User: The target is the copper chaperone PCu(A)C from Alcanivorax hongdengensis.

Target sequence: MVLLMLAGPGMAQVVIERPWVRAAPPVASSLAAYMTLTNTGSTTAHITGATSPLAGQLHFHRMVGQPDGTMGMQALQAIELAPGDSVTLKPGGMHLMLTRLNRVPAAGDQIRICLRISQAEPVCTLFPVQRNGPGNP

Starting minibinder: MFDKDKDYTLEELAEKLKEIKEKDEVTEEDKKDVKIILMELMSASAIDAFGPEMRKSLTNYKIVAKNLKNKKAKKKILDAIIKFLEKQIK

Predicted structure:
Amino acid sequence: MVLLMLAGPGMAQVVIERPWVRAAPPVASSLAAYMTLTNTGSTTAHITGATSPLAGQLHFHRMVGQPDGTMGMQALQAIELAPGDSVTLKPGGMHLMLTRLNRVPAAGDQIRICLRISQAEPVCTLFPVQRNGPGNP
Amino acid sequence: MFDKDKDYTLEELAEKLKEIKEKDEVTEEDKKDVKIILMELMSASAIDAFGPEMRKSLTNYKIVAKNLKNKKAKKKILDAIIKFLEKQIK
């Protein structure tokens, strides 16, 4: 006898929207990936990292300024999204940095990136490599 | 004037810098626009394309703001950024 379950458990569900990677010169040592992340699930999502066949390391960063005028990047251990929340990674703000590249992709290429989510399956999609983003909504 | 919450094309960034380069006097809004542009370049790891002395100047917005007040320094710093952007636009 097969027990049919009519309702699923509450869980985090992260959706990647407007994914893209900024095209870089062939000599680049790193790439920046951008996207909008939304948690459409019922529990908090903890996005703890990312992977791609293209890169040996992927880290989330945000831009920071210091009182002495220095501008730089700060690594983030995780992105935390409550149910219904969204965050946008965009130039000048938060981004996913890819380093230790196997190759530097050209504009028009696509890059597979998977997000690591605690207590959930990874979420993967193709990121088009573009000189400019998809535009403002 | 740029909005830090909007996404701008490389062409728009280059055109803004060209406008500021040609002005006799740089306004406070112009300085804010340059800061936004530099933040966007840094987040894309584009700043690595510059030599170490230019990188040091471009990564401190107080230094950038000081350079924008001097005609010779302004042209030097803005030309470097514009040339980089134009290479990426091609």

Advisor: All structures and binding outcomes here come from computation rather than experiment.

User: How do the binder mutations Asp5Tyr, Lys6Arg, Met42Arg and Tyr61Leu together affect binding?

Advisor: Negatively, by a large predicted margin. The candidate has no reliable placement. In the parent, loop residues Asp5 and Lys6 lie by target Lys90 and Asn136, while helical Met42 and Tyr61 both touch target Met71. Putting a charge against methionine may be costly, but no mutation is isolated.

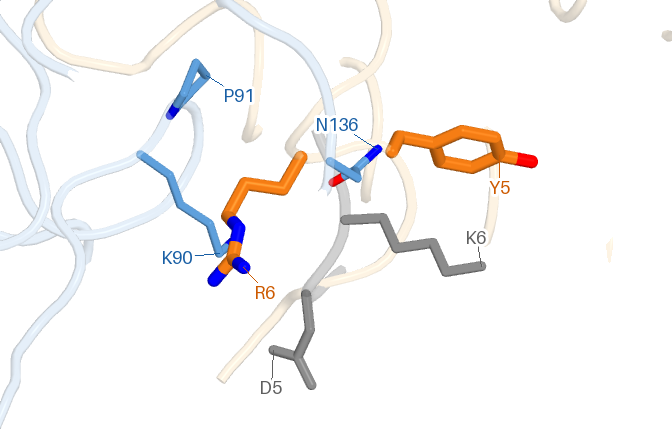
Lys6Arg and Asp5Tyr overlaid on the parent's pose near target Lys90, Pro91 and Asn136, with old side chains gray, new ones orange and target residues blue. Only one of the repeated predictions is pictured each time, with dashes for its possible hydrogen bonds; a bond that most other predictions lack is treated as absent in the text.

User: Does the Lys62Asp candidate retain less affinity than the parent?

Advisor: Yes, it is predicted to retain less. Lys62, in helix 4, hydrogen-bonds to the target's Pro67 backbone and rests against Asp68 and Gly69. Aspartate loses that bond, probably being too short and repelled by target Asp68.

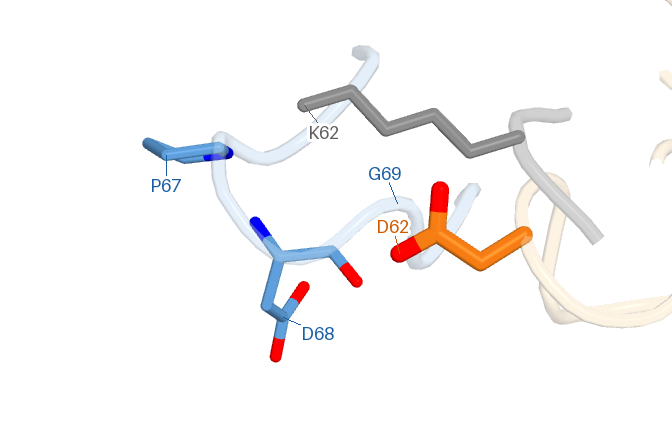
Lys62Asp beside target Pro67, Asp68 and Gly69.

User: Could Thr9Ala cost the binder some grip?

Advisor: No, the modelled grip stays about the same. Either residue in this loop touches target Asn132, so threonine's hydroxyl seems dispensable. The parent stays.

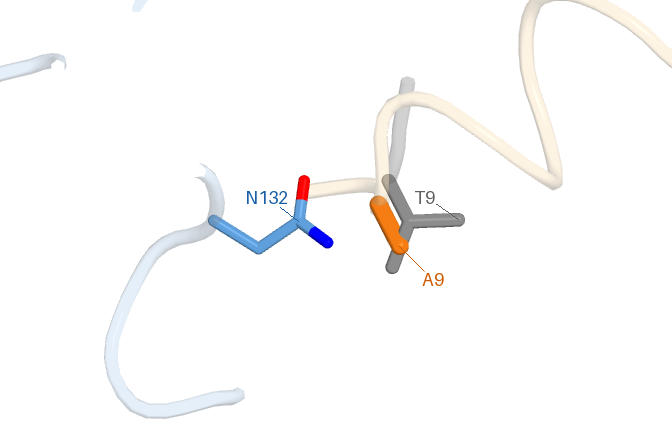
Thr9Ala beside target Asn132.

User: Verdict on Ser43Ala?

Advisor: Severely detrimental in the prediction. Ser43, in the loop after helix 2, nestles against target Met63 and His95 and hydrogen-bonds to Gly92 and His95. With alanine, the binder finds no dependable pose, suggesting that this spot is sensitive to side-chain shape or loop geometry.

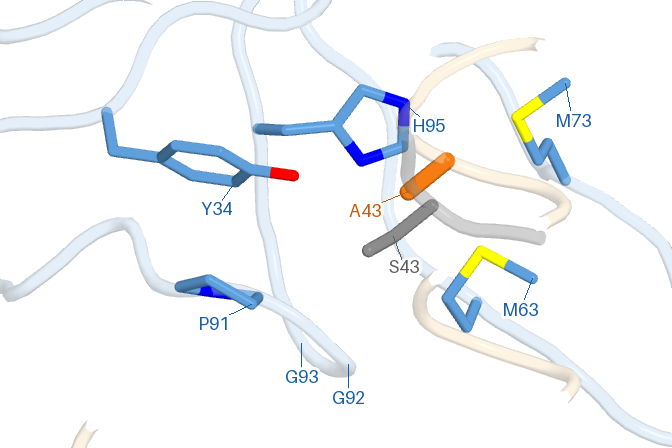
Ser43Ala among target Met63, Gly92 and His95.

User: Is binding lost with Asp5His, Leu38Trp, Glu40Leu and Asn60Asp?

Advisor: Yes, predicted binding declines steeply, and the docking becomes uncertain. In the parent, helix 2 sets Leu38 against target Met71 and Glu40 against Pro91 and Gly92, while Asn60 bonds to the target's Asp68 backbone. Tryptophan may crowd the site and aspartate cannot donate that bond, but the blame cannot be apportioned.

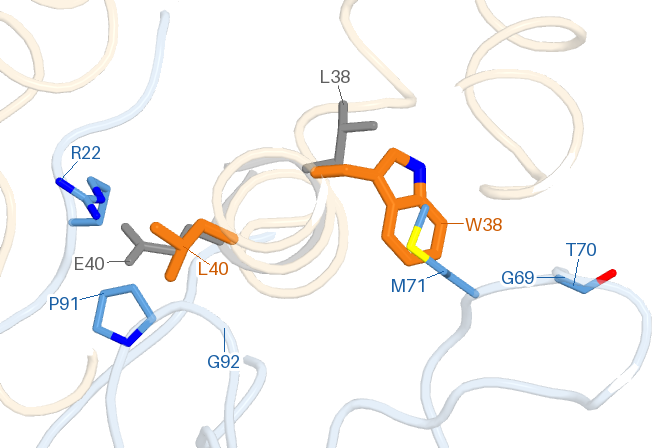
Glu40Leu and Leu38Trp overlaid on the parent's pose near target Met71, Pro91 and Gly92.

User: Can you help me understand how Asn60Arg affects recognition?

Advisor: Predicted recognition suffers. Asn60's loop contacts with target Asp68 and Gly69 give way to a glancing touch on Gly69 and Thr70. Arginine is probably too long for this close fit, and a new salt bridge from binder Asp7 to target Arg18 does not compensate.

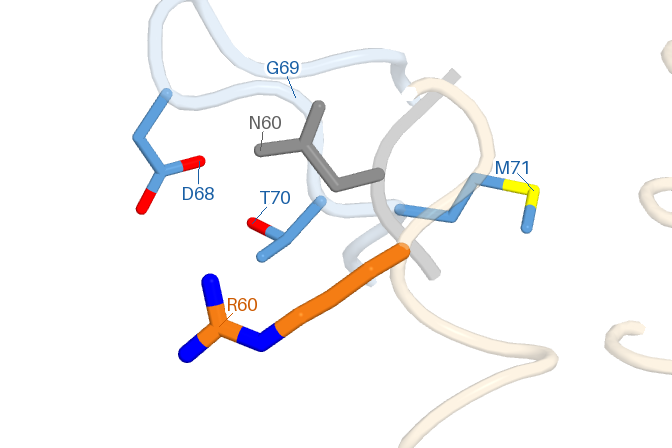
Asn60Arg beside target Asp68, Gly69 and Thr70.

User: What is the effect of Lys6Arg, Asp48Tyr, Tyr61Met and Lys90Met?

Advisor: Negative, and strongly so in the model, which cannot place the binder with confidence. The parent's Asp48 and Lys90 only graze the target, whereas Tyr61 lies against target Gly69 and Met71. Losing that ring could matter, but this candidate and the earlier one replacing it also share Lys6Arg.

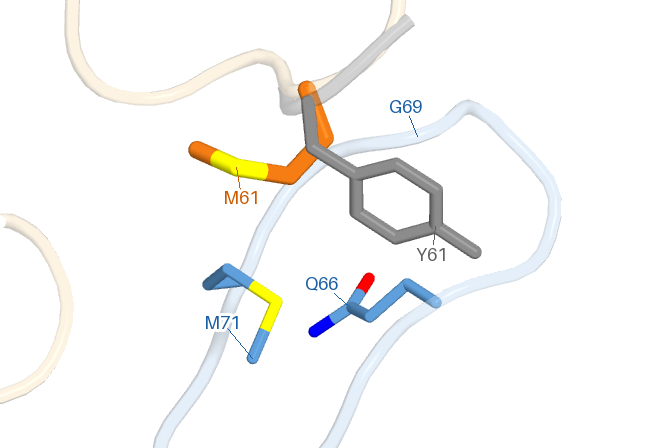
Tyr61Met beside target Gln66, Gly69 and Met71.

User: Does Gln88Met leave less affinity than the parent has?

Advisor: No, the computed affinity is about the same. Gln88, in helix 5, touches target Pro25 and bonds through its backbone to Arg131. Methionine merely skims target Ala23 and Arg131, though a new contact between binder Leu10 and target Arg22 may offset that. The parent stays.

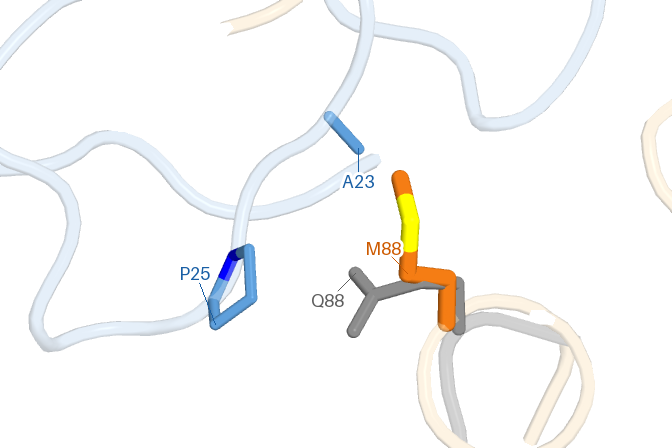
Gln88Met near target Ala23 and Pro25.

User: Could Asp7Thr, Glu40Gln, Ser43Lys and Gln88Arg weaken the grip?

Advisor: Yes, the predicted grip loosens greatly, leaving no trustworthy pose. These positions face target Asn136, Pro91, His95 and Pro25, respectively. A long, charged lysine at the sensitive position 43 is a plausible cause, though it is not tested alone.

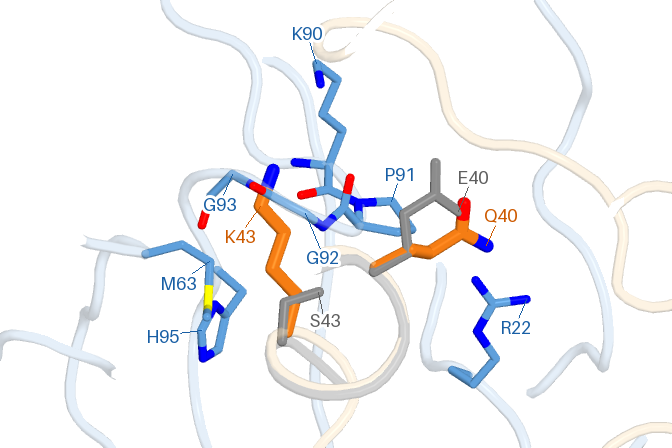
Ser43Lys and Glu40Gln overlaid on the parent's pose near target Met63, Pro91 and His95.

User: Verdict on the binder's Lys90Leu?

Advisor: Neutral, as predicted binding goes. This terminal lysine only brushes target Arg131, and leucine makes no lasting contact, so there seems little to lose. The parent is kept.

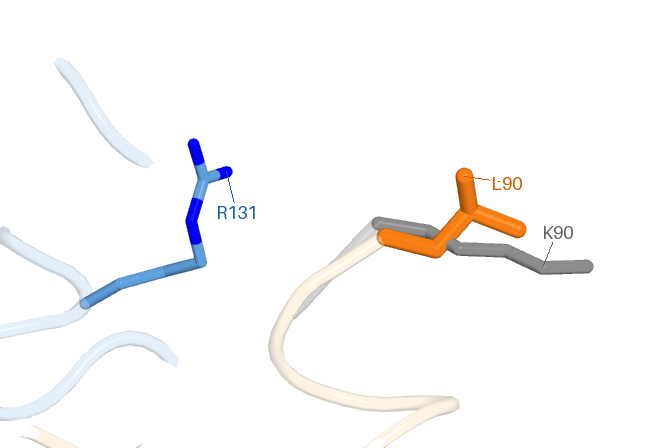
Lys90Leu near target Arg131.

User: Is binding lost with Ile89Ser?

Advisor: Yes, modelled binding declines. Both residues sit at the end of helix 5 and hardly reach target Arg131, so the contacts do not explain the drop. Isoleucine may help support the binder's own fold.

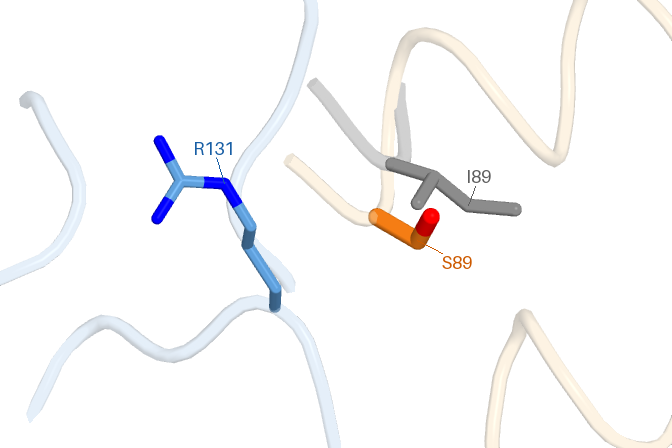
Ile89Ser near target Arg131.

User: I wonder how Glu40Gln alone affects recognition.

Advisor: Recognition is predicted to improve, making this the new parent. Glutamine keeps the contact with target Pro91 but leaves Gly92, and binder Asp7 now reaches Pro91 too. A neutral side chain of similar size probably sits more comfortably against proline than a charged one. Its earlier appearance in a much weaker candidate shows how a combination can hide a useful mutation.

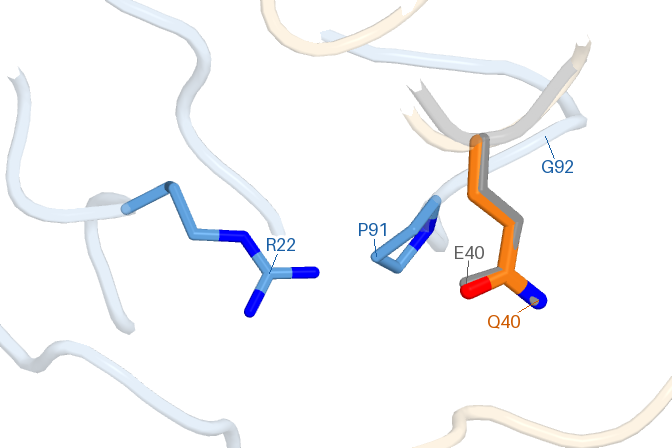
Glu40Gln beside target Arg22, Pro91 and Gly92.

User: What does Gln40Trp do to binding?

Advisor: Harm, with a large predicted loss. Tryptophan still touches target Pro91, adding a bond to its backbone and contact with Arg22, but binder Met39 parts from target Met71. The bulky ring may push helix 2 out of its best position.

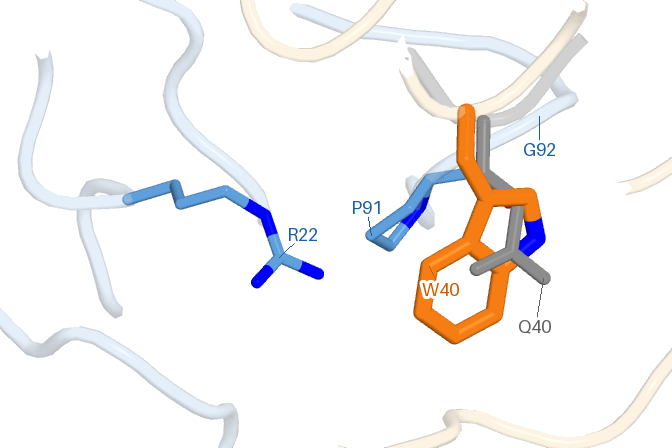
Gln40Trp beside target Arg22, Pro91 and Gly92.

User: Does Leu38Phe retain less affinity than the parent?

Advisor: Yes, less is expected. Leucine leans on target Met71, while phenylalanine holds no stable contact. Both are hydrophobic, so leucine's smaller, branched shape is probably what fits.

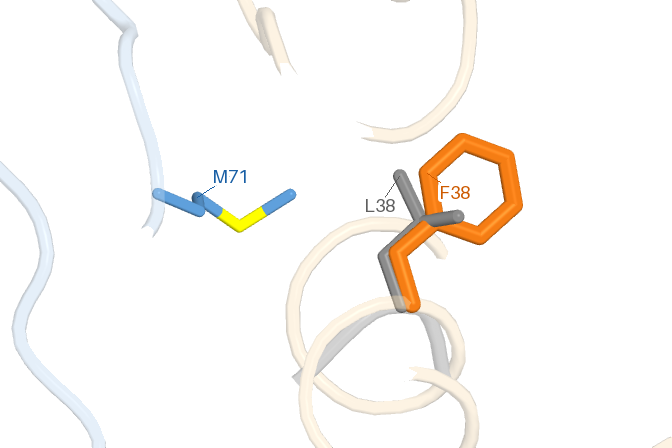
Leu38Phe near target Met71.

User: Could Ser43Pro, Ala44Gly, Asp48Glu and Thr59Gly cost some grip?

Advisor: No, the predicted grip tightens, and all four pass into the new parent. Pro43 gives up serine's hydrogen bonds to target Tyr34 and Gly92 but stays against Met63 and His95. Gly44 gains a backbone bond to target Ser30, and the longer Glu48 bonds to Ser29, which aspartate only grazed. Gly59, in helix 3, keeps the backbone pairing with target Met71. Proline and glycine may reshape the loop favorably, but no single mutation can be credited.

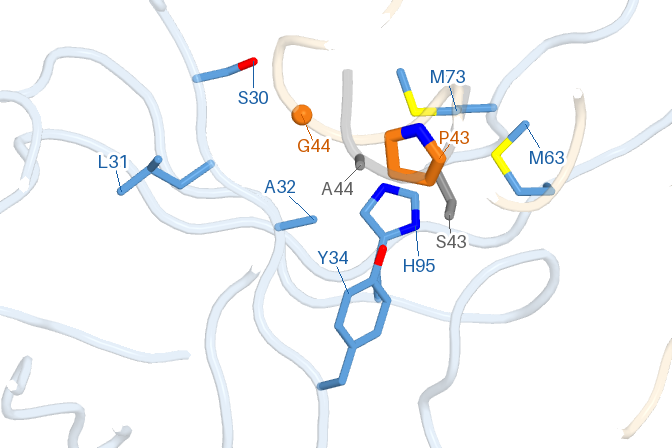
Ser43Pro and Ala44Gly near target Ser30, Tyr34, Met63 and His95.

User: Verdict on Ser45Gly?

Advisor: Beneficial in the prediction, so it becomes the parent. Ser45 touches target Ala28 and bonds to Ser29 and Ser30; glycine keeps only a backbone bond to Ser30. Binder Gly44 loses its bond, while Glu48 settles against target Ala28. Removing the side chain may let this loop seat better despite fewer hydrogen bonds.

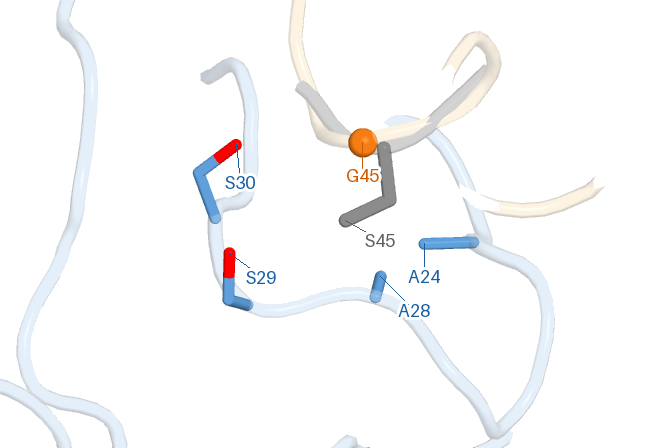
Ser45Gly beside target Ala28, Ser29 and Ser30.

User: Is binding lost with Glu48Leu, Tyr61His, Gln88Met and Lys90Trp?

Advisor: Yes, predicted binding declines, so the parent stands. Leu48 cannot make glutamate's bonds to target Ser29, His61 loses tyrosine's bond to Gln66, and Met88 leaves Pro25. Trp90 gains contact with target Ala23, Ala24 and Pro25, apparently too little to compensate, though the individual effects are unresolved.

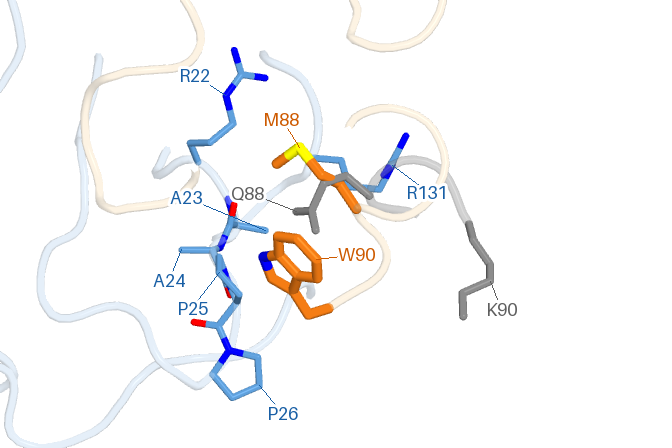
Lys90Trp and Gln88Met near target Ala23, Pro25 and Arg131, with the parent overlaid on the new pose.

User: Which design comes out best overall?

Advisor: The one carrying Glu40Gln, Ser43Pro, Ala44Gly, Ser45Gly, Asp48Glu and Thr59Gly. It is predicted to bind far better than the starting design, with a confidently modelled interface.

Final sequence: MFDKDKDYTLEELAEKLKEIKEKDEVTEEDKKDVKIILMQLMPGGAIEAFGPEMRKSLGNYKIVAKNLKNKKAKKKILDAIIKFLEKQIK

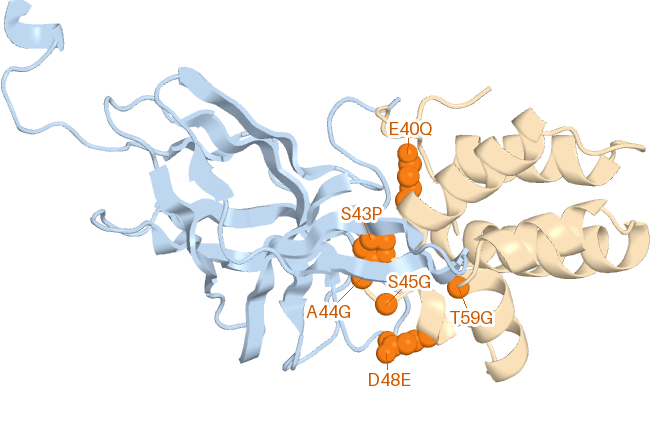
The final complex, with the target pale blue, the binder pale orange and side chains that differ from the start as orange spheres.

User: What does this target want from a binder?

Advisor: The predictions favor moderate-sized hydrophobic side chains, binder Leu38 and Met39, against target Met71 and Met63, with a neutral Gln40 beside Pro91. Along the target's stretch from Gln66 to Met71, they favor backbone pairing through binder positions 59 and 61, and side chains that donate hydrogen bonds to the target's backbone: Asn60, Tyr61 and Lys62.

In the binder's loop after helix 2, the preferred combination has Pro43 against target Met63 and His95, glycines at 44 and 45, and a polar Glu48 reaching target Ser29. Only Gly45 shows its benefit alone. The binder's ends add contacts with target Pro25, Arg131 and Asn132, and positions 9, 88 and 90 tolerate the single mutations tried.

The predictions argue against aromatic bulk at binder positions 38 and 40, alanine at 43, arginine at 60, aspartate at 62 and serine at 89. Overall, they appear to reward a close fit more than added contacts.